# Designing a minibinder against a cyclophilin-like protein

Our target is a Streptomyces protein with a cyclophilin-like fold, or possibly one domain of it.

Here is its sequence: MKVALRVGDTTTQATLTDNATARAFATTLPVTVEMSDMLERELYGALPEPLPVAEKNRQTDYQAGQLVYWPPGPGLAVYYKHAGPPVPAPGMVVLGTIDGGLDAFTGHDGTAKVTIDRTG

And here is our starting minibinder: GKLSKESKSDILIELFYALKAGDSDADEILESLRDDLSEDVFKRLKDKIDEFFKKNSKDRFKIMRKFSKEVEKVLEEDEQ

Backbone model:
Amino acid sequence: MKVALRVGDTTTQATLTDNATARAFATTLPVTVEMSDMLERELYGALPEPLPVAEKNRQTDYQAGQLVYWPPGPGLAVYYKHAGPPVPAPGMVVLGTIDGGLDAFTGHDGTAKVTIDRTG
Amino acid sequence: GKLSKESKSDILIELFYALKAGDSDADEILESLRDDLSEDVFKRLKDKIDEFFKKNSKDRFKIMRKFSKEVEKVLEEDEQ
């Protein structure tokens, strides 16, 4: 499944991962998340409701271009840069991979609204 | 003792994500940095950790944003 991420005047696309958390996330679309930059590597914002999580899908490593679910928030993050150590166990769930245009997620000093919706 | 700039950076990032995860180990991680932070920075980070564990999820997002800014300032000050 493909989704579009709109931030400001820029739209990028992501491909959702085939897991239960990503499928549940897809049922909530369209969603607008108010995100803030964290440590110059991710945009992070709160989700209104938790998503289901299979513990086998949690991981501590992340890659630039990943859209992830952060269970303790519950929250949504877009990683646009890989730097520093992994996150603490048990970690997060990858929801998908952004196909390109990661510069759209950089340079936000305050909060940025990110709207996510299905394509097609 | 005094940590290298690289080790201090890694521990500060670890601290941020421990707090974001709601991990009570955040206090112990901050304590390990006591000799590598000014008293003012240590106190501000400690106060935000304490506030985080007192608040609901919406207020926690705001605390994490402020905590991130404090950590960024420390990392920038260590760059020459």

The site combines target strand residues, including S36, M38, R41, E42, Y44 and W70, with loops carrying L39, E40, P72, P85 to P88, and D109. The binder faces it with helices 1 and 4.

Every structure and outcome you will meet is computed, with no assay behind it. We compare each mutant with the working design, meaning the best so far, and we begin with the starting binder in that role.

## E14R/Y17K/R65K

The thing to know about E14R/Y17K/R65K is that it greatly weakens the predicted interaction. The binder's Y17 normally hydrogen-bonds to target E42 and rests against V87 and P88, while R65 meets target S36 and E14 grazes P85. The mutant cannot be placed reliably. Losing the tyrosine ring is a plausible cause, but the substitutions come together.

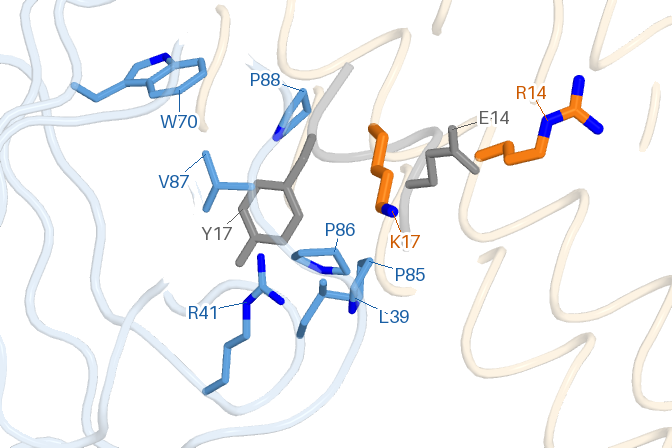
Y17K and E14R near target R41, W70 and P85 to P88, with old side chains gray, new ones orange and target residues blue. Each close-up shows one of several predicted models, with close polar atoms joined by dashes; the text follows the consensus of the predictions, so the two can differ.

## A21G/K69W

If the binder undergoes A21G/K69W, its complex is expected to form less readily. Position 21 only brushes the target either way. K69, however, has a salt bridge and a backbone hydrogen bond with target D109, and tryptophan finds no lasting partner. That lost charge pair may be the cost, though glycine can also loosen a helix.

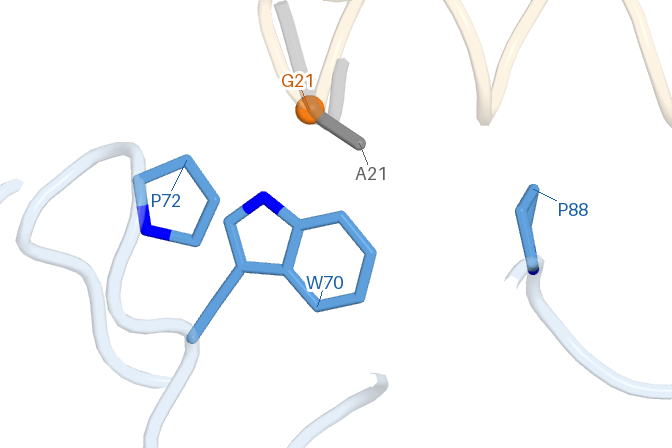
A21G near target W70, P72 and P88.

## Y17P/K20I

With Y17P/K20I, the modelled association deteriorates sharply, and no dependable binding arrangement emerges. Both original side chains engage target E42, Y17 by a hydrogen bond and K20 by a salt bridge. Neither replacement can do that, and proline probably disturbs helix 1.

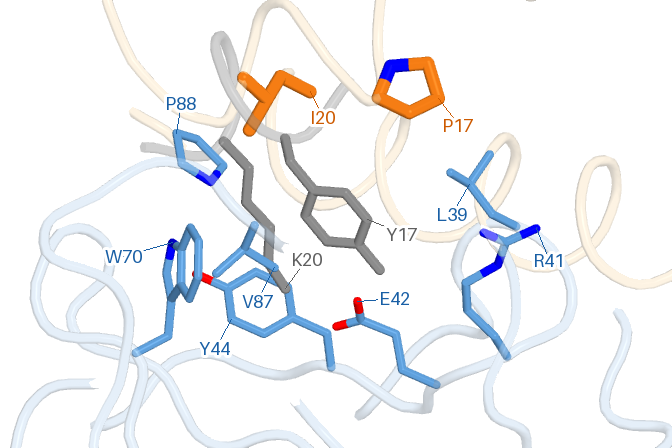
Y17P and K20I laid onto the earlier pose, near target E42, Y44, W70 and P88.

## A21H/R65P

In the A21H/R65P variant, predicted recognition is much poorer, and its placement is uncertain. Histidine adds bulk where A21 skims target W70, P72 and P88. Proline replaces the arginine lying against target S36 and, lacking a backbone amide hydrogen, may break helix 4.

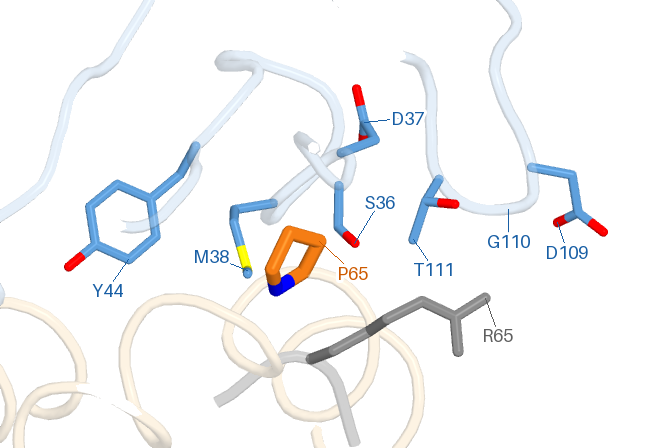
R65P laid onto the earlier pose, near target S36, D109 and G110.

## I13V/F61L

The computed binding call for I13V/F61L is a large loss. The shorter V13 keeps target P85 and picks up P88, but gives up L39 and R41. Position 61 leaves target Y44 and G45 for E34, S36 and T111. The whole binder moves, and its S68 loses target M38, suggesting that the original side chains help seat both helices.

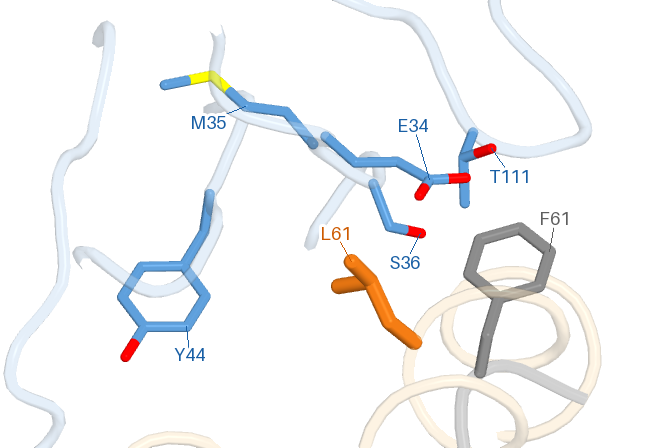
F61L near target E34, S36, Y44 and T111, with the old binder laid onto the new pose.

## K20V/E72T

K20V/E72T is predicted to weaken the interaction greatly. K20 pairs with target E42, lies against Y44 and W70, and makes a backbone hydrogen bond with W70. Valine retains only nonpolar contact with W70. T72 removes an acid near target D37 and E40, but loses L39. Any electrostatic relief appears too small to cover these losses.

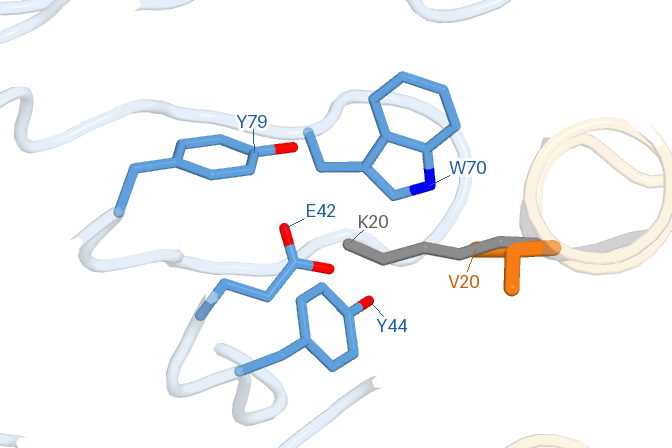
K20V near target E42, Y44, W70 and Y79.

## I13W/F16Y/A21I

After I13W/F16Y/A21I, the complex is expected to form less readily. W13 still meets target L39 and P85, Y16 keeps M38 and L39, and I21 settles against P72. Yet the binder repositions, and its Y17 swaps a hydrogen bond to target E42 for one to R41. The added bulk may push helix 1 out of place.

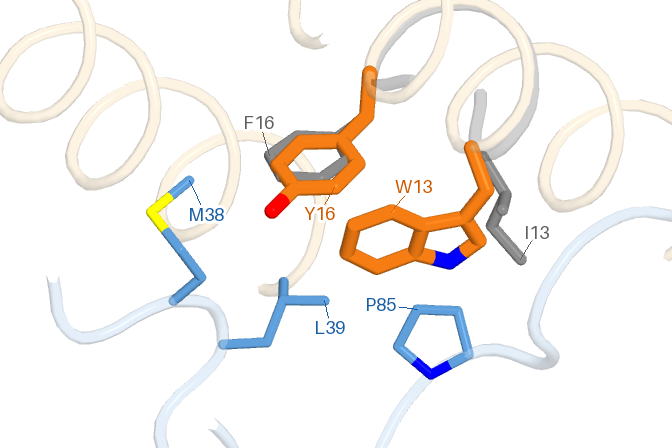
I13W and F16Y near target M38, L39 and P85, with the old binder laid onto the new pose.

## F16V/Y17P/E72D

With F16V/Y17P/E72D, the predicted association falls off steeply, leaving no trustworthy structure. Binder F16 and E72 both touch target L39, and both get shorter, while proline again replaces Y17. We probably lose surface contact and helix shape together.

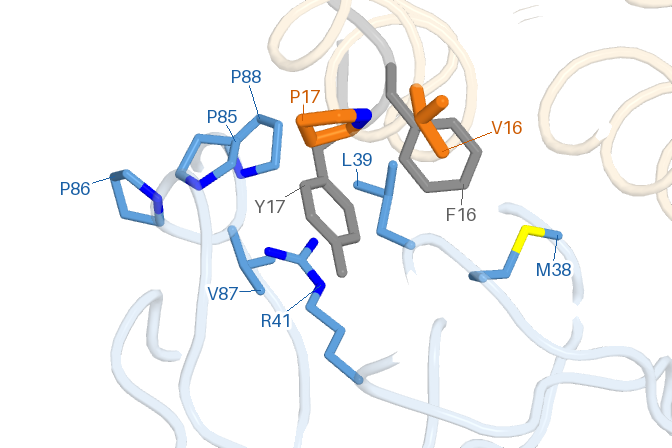
Y17P and F16V near target M38, L39, V87 and P88.

## A21D/K69R/E72D

In the A21D/K69R/E72D variant, modelled recognition is far poorer. Arginine keeps the positive charge at 69, yet only grazes target D109, without the salt bridge. D72 stays near the acidic target E40 while losing L39, and D21 adds little contact. Apparently, conserving a charge is not enough when the geometry changes.

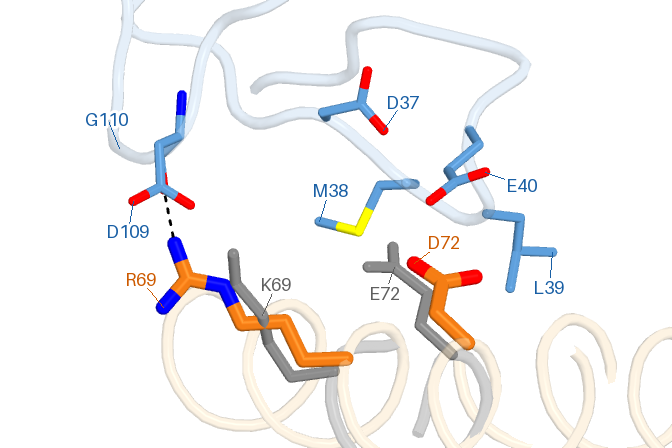
E72D and K69R near target D37, L39, E40 and D109.

## F16L/K20E/E72M

The predicted call for F16L/K20E/E72M is a loss. L16 keeps target M38 and L39, and M72 lies against L39 and E40. But the reversed charge at 20 ends the salt bridge with target E42, and the binder shifts, taking its Y17 away from target V87 and P88. Charge reversal is my suspect, though it is not isolated.

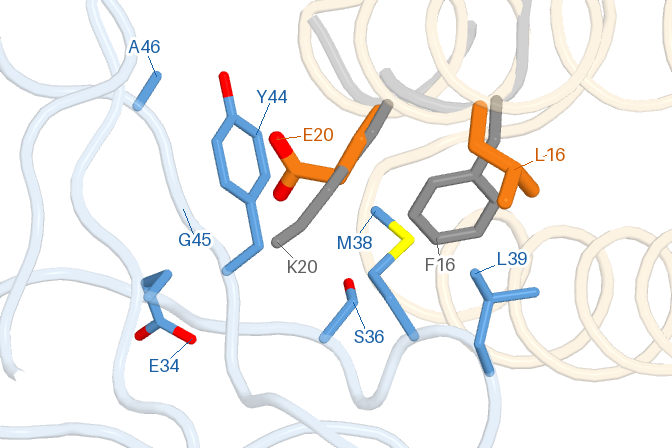
K20E and F16L near target M38, L39 and Y44, with the old binder laid onto the new pose.

## I13V/F61W

What you should know about I13V/F61W is that it weakens the modelled interaction. V13 again loses target L39 and R41. W61 holds target Y44 and trades G45 for M38. The setback is smaller than with I13V/F61L, so in this valine background an aromatic ring seems to suit position 61 better than leucine.

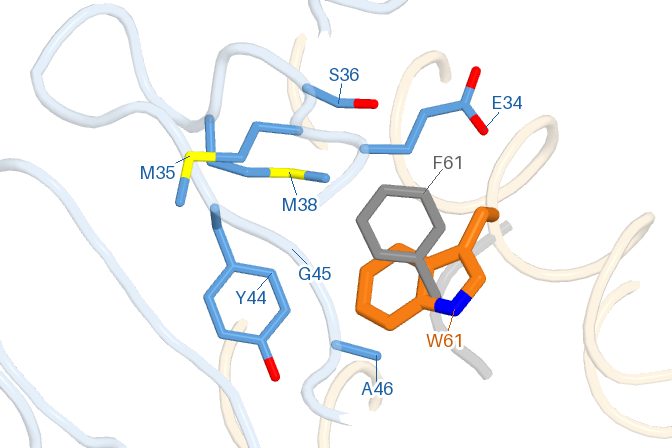
F61W near target M38, Y44 and G45.

## R65Y/V71K/E76R

If the binder takes on R65Y/V71K/E76R, its complex is expected to form far less readily, and its position is unresolved. Arginine at 76 might seem welcome near target E40. But tyrosine changes the side chain facing target S36, and lysine puts a charge where V71 meets the nonpolar target L39, possibly outweighing any benefit.

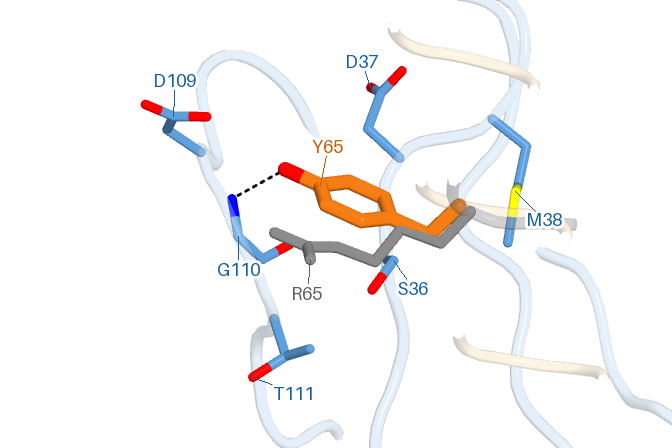
R65Y near target S36, D109, G110 and T111.

## D10L/F16W/M64R

With D10L/F16W/M64R, the computed association deteriorates severely, and no convincing complex results. Binder D10 only skims target P85. F16 covers target M38 and L39, and M64 lies at the edge of M38, so a larger ring and a new charge may crowd this greasy patch.

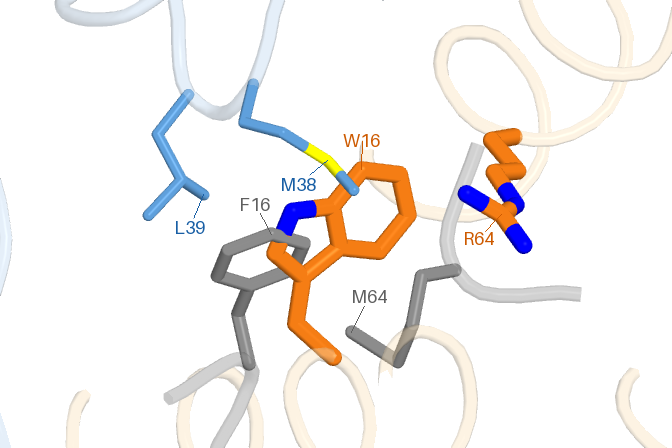
F16W and M64R near target M38 and L39.

## Y17E/F61M/E72D

In the Y17E/F61M/E72D variant, predicted recognition is poorer. E17 retains target V87 and P88 and forms a salt bridge with R41, but now places an acid beside E42. M61 preserves the contacts with target Y44 and G45, while D72 loses L39. The new salt bridge seems insufficient to compensate.

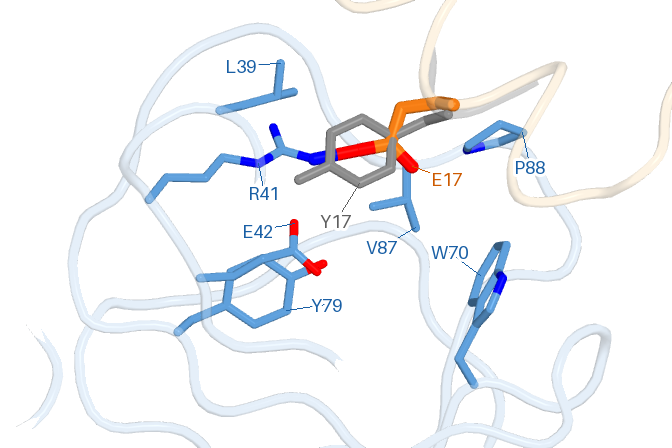
Y17E near target R41, E42, V87 and P88.

## K20R/V71I

The computed binding call for K20R/V71I is a gain. R20 keeps the salt bridge with target E42 and the contacts with Y44 and W70, and I71 stays against L39. Meanwhile, binder Y17 adds target L39 and W70 and a hydrogen bond to Y79. Slightly larger side chains of the same chemistry may tighten the fit, though we cannot divide the credit. This becomes our working design.

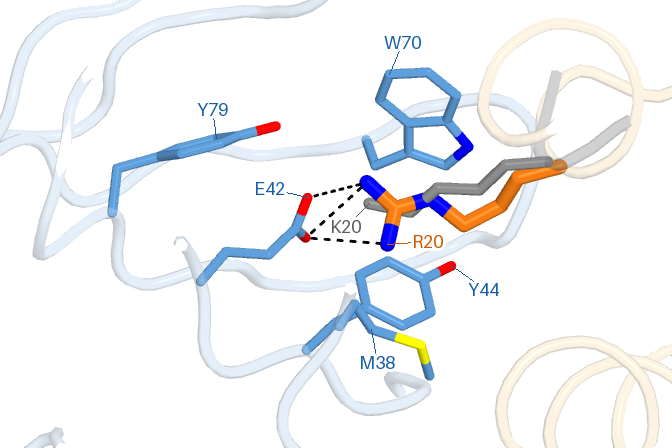
K20R near target E42, Y44, W70 and Y79.

## A18V/A21G/E72Q

Added to that design, A18V/A21G/E72Q greatly weakens the predicted interaction, and the mutant cannot be placed with confidence. Both alanines touch the target only lightly, A18 at P88 and A21 at W70 and P72. Glutamine removes a charge near target D37 and E40. The contacts do not explain so large a drop.

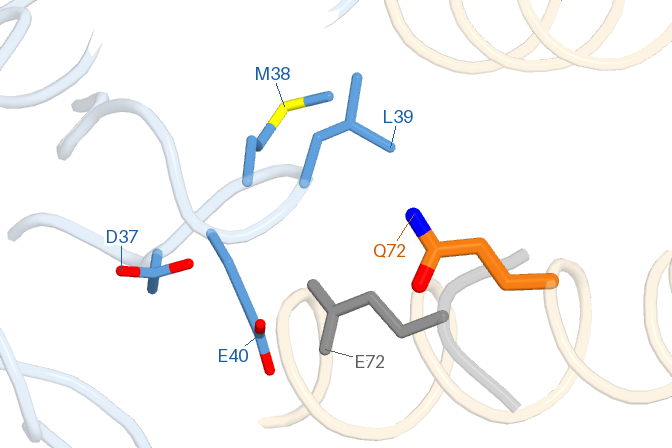
E72Q near target D37, L39 and E40.

## Y17W/F61G

Following Y17W/F61G, the complex is expected to form much less readily. W17 keeps target W70, V87 and P88 and bonds to the P86 backbone, but loses L39 and the hydrogen bonds to E42 and Y79. Glycine gives up all of F61's contact with target S36, M38, Y44 and G45. Both helices probably lose an anchor.

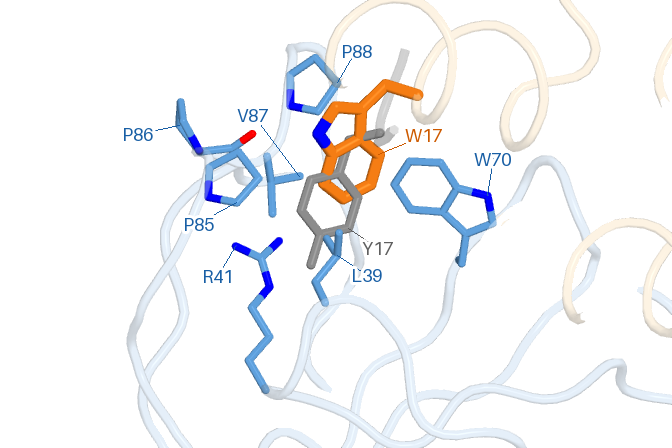
Y17W near target L39, W70 and P86 to P88.

## F16V/S68E/E72R

With F16V/S68E/E72R, the modelled association worsens greatly. V16 loses target M38, while E68 retains M38 and the hydrogen bond to the L39 backbone. R72, despite its complementary charge, only brushes target E40. Both it and binder I71 lose target L39, so poorer coverage of this patch may be responsible.

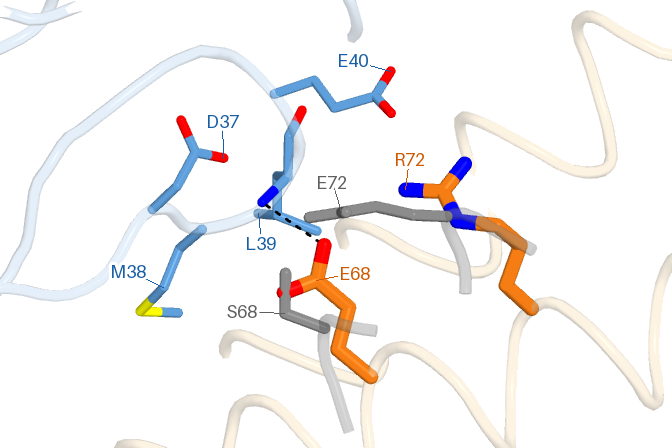
S68E and E72R near target D37, M38, L39 and E40.

## D10V/F61H/E72M

In the D10V/F61H/E72M variant, predicted recognition is better. V10 offers a nonpolar surface to target P85. H61 stays against target Y44 and adds a hydrogen bond to S36. M72 lies along target L39 and E40, with no charge to repel E40 or D37. Each is chemically sensible, but none is isolated, and E72M also appears in an earlier setback. We carry all three forward.

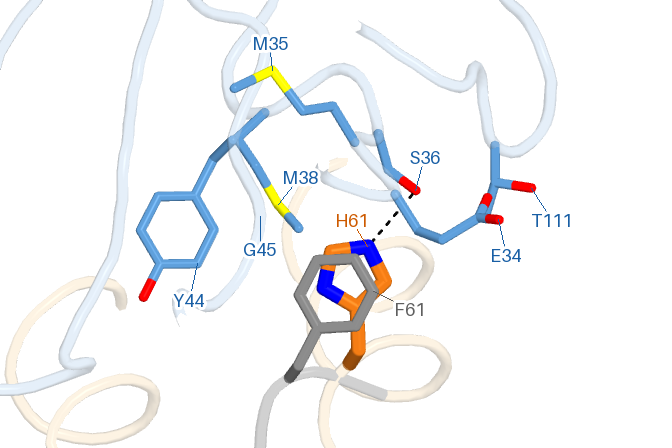
F61H near target S36, M38, Y44 and G45.

## What the target wants

The best design overall is D10V/K20R/F61H/V71I/E72M. Its modelled interface is confident, and it is predicted to bind far better than the start.

Here is its sequence: GKLSKESKSVILIELFYALRAGDSDADEILESLRDDLSEDVFKRLKDKIDEFFKKNSKDRHKIMRKFSKEIMKVLEEDEQ

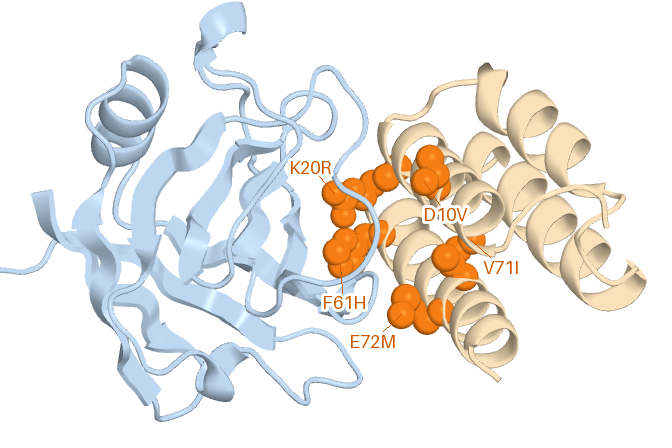
The final complex, with the target pale blue, the binder pale orange and side chains that differ from the start as orange spheres.

Because the substitutions come in groups, these lessons are inferences. On binder helix 1, the predictions favor Y17, whose ring contacts target L39, W70, V87 and P88 while it hydrogen-bonds to R41, E42 and Y79. They favor a long positive side chain at 20, here arginine, for target E42. I13 and F16 cover the nonpolar surface around target L39, with V10 against P85 and a small alanine at 21.

On binder helix 4, they favor a ring at 61 against target Y44, here a histidine that also bonds to S36. They retain R65 against target S36, S68 bonded to the L39 backbone, and K69 paired with D109. Uncharged I71 and M72 complete the cover over target L39.

Finally, the predictions discourage proline or glycine in these helices, replacing Y17, removing the positive charge at 20, and shortening the side chains around target M38 and L39.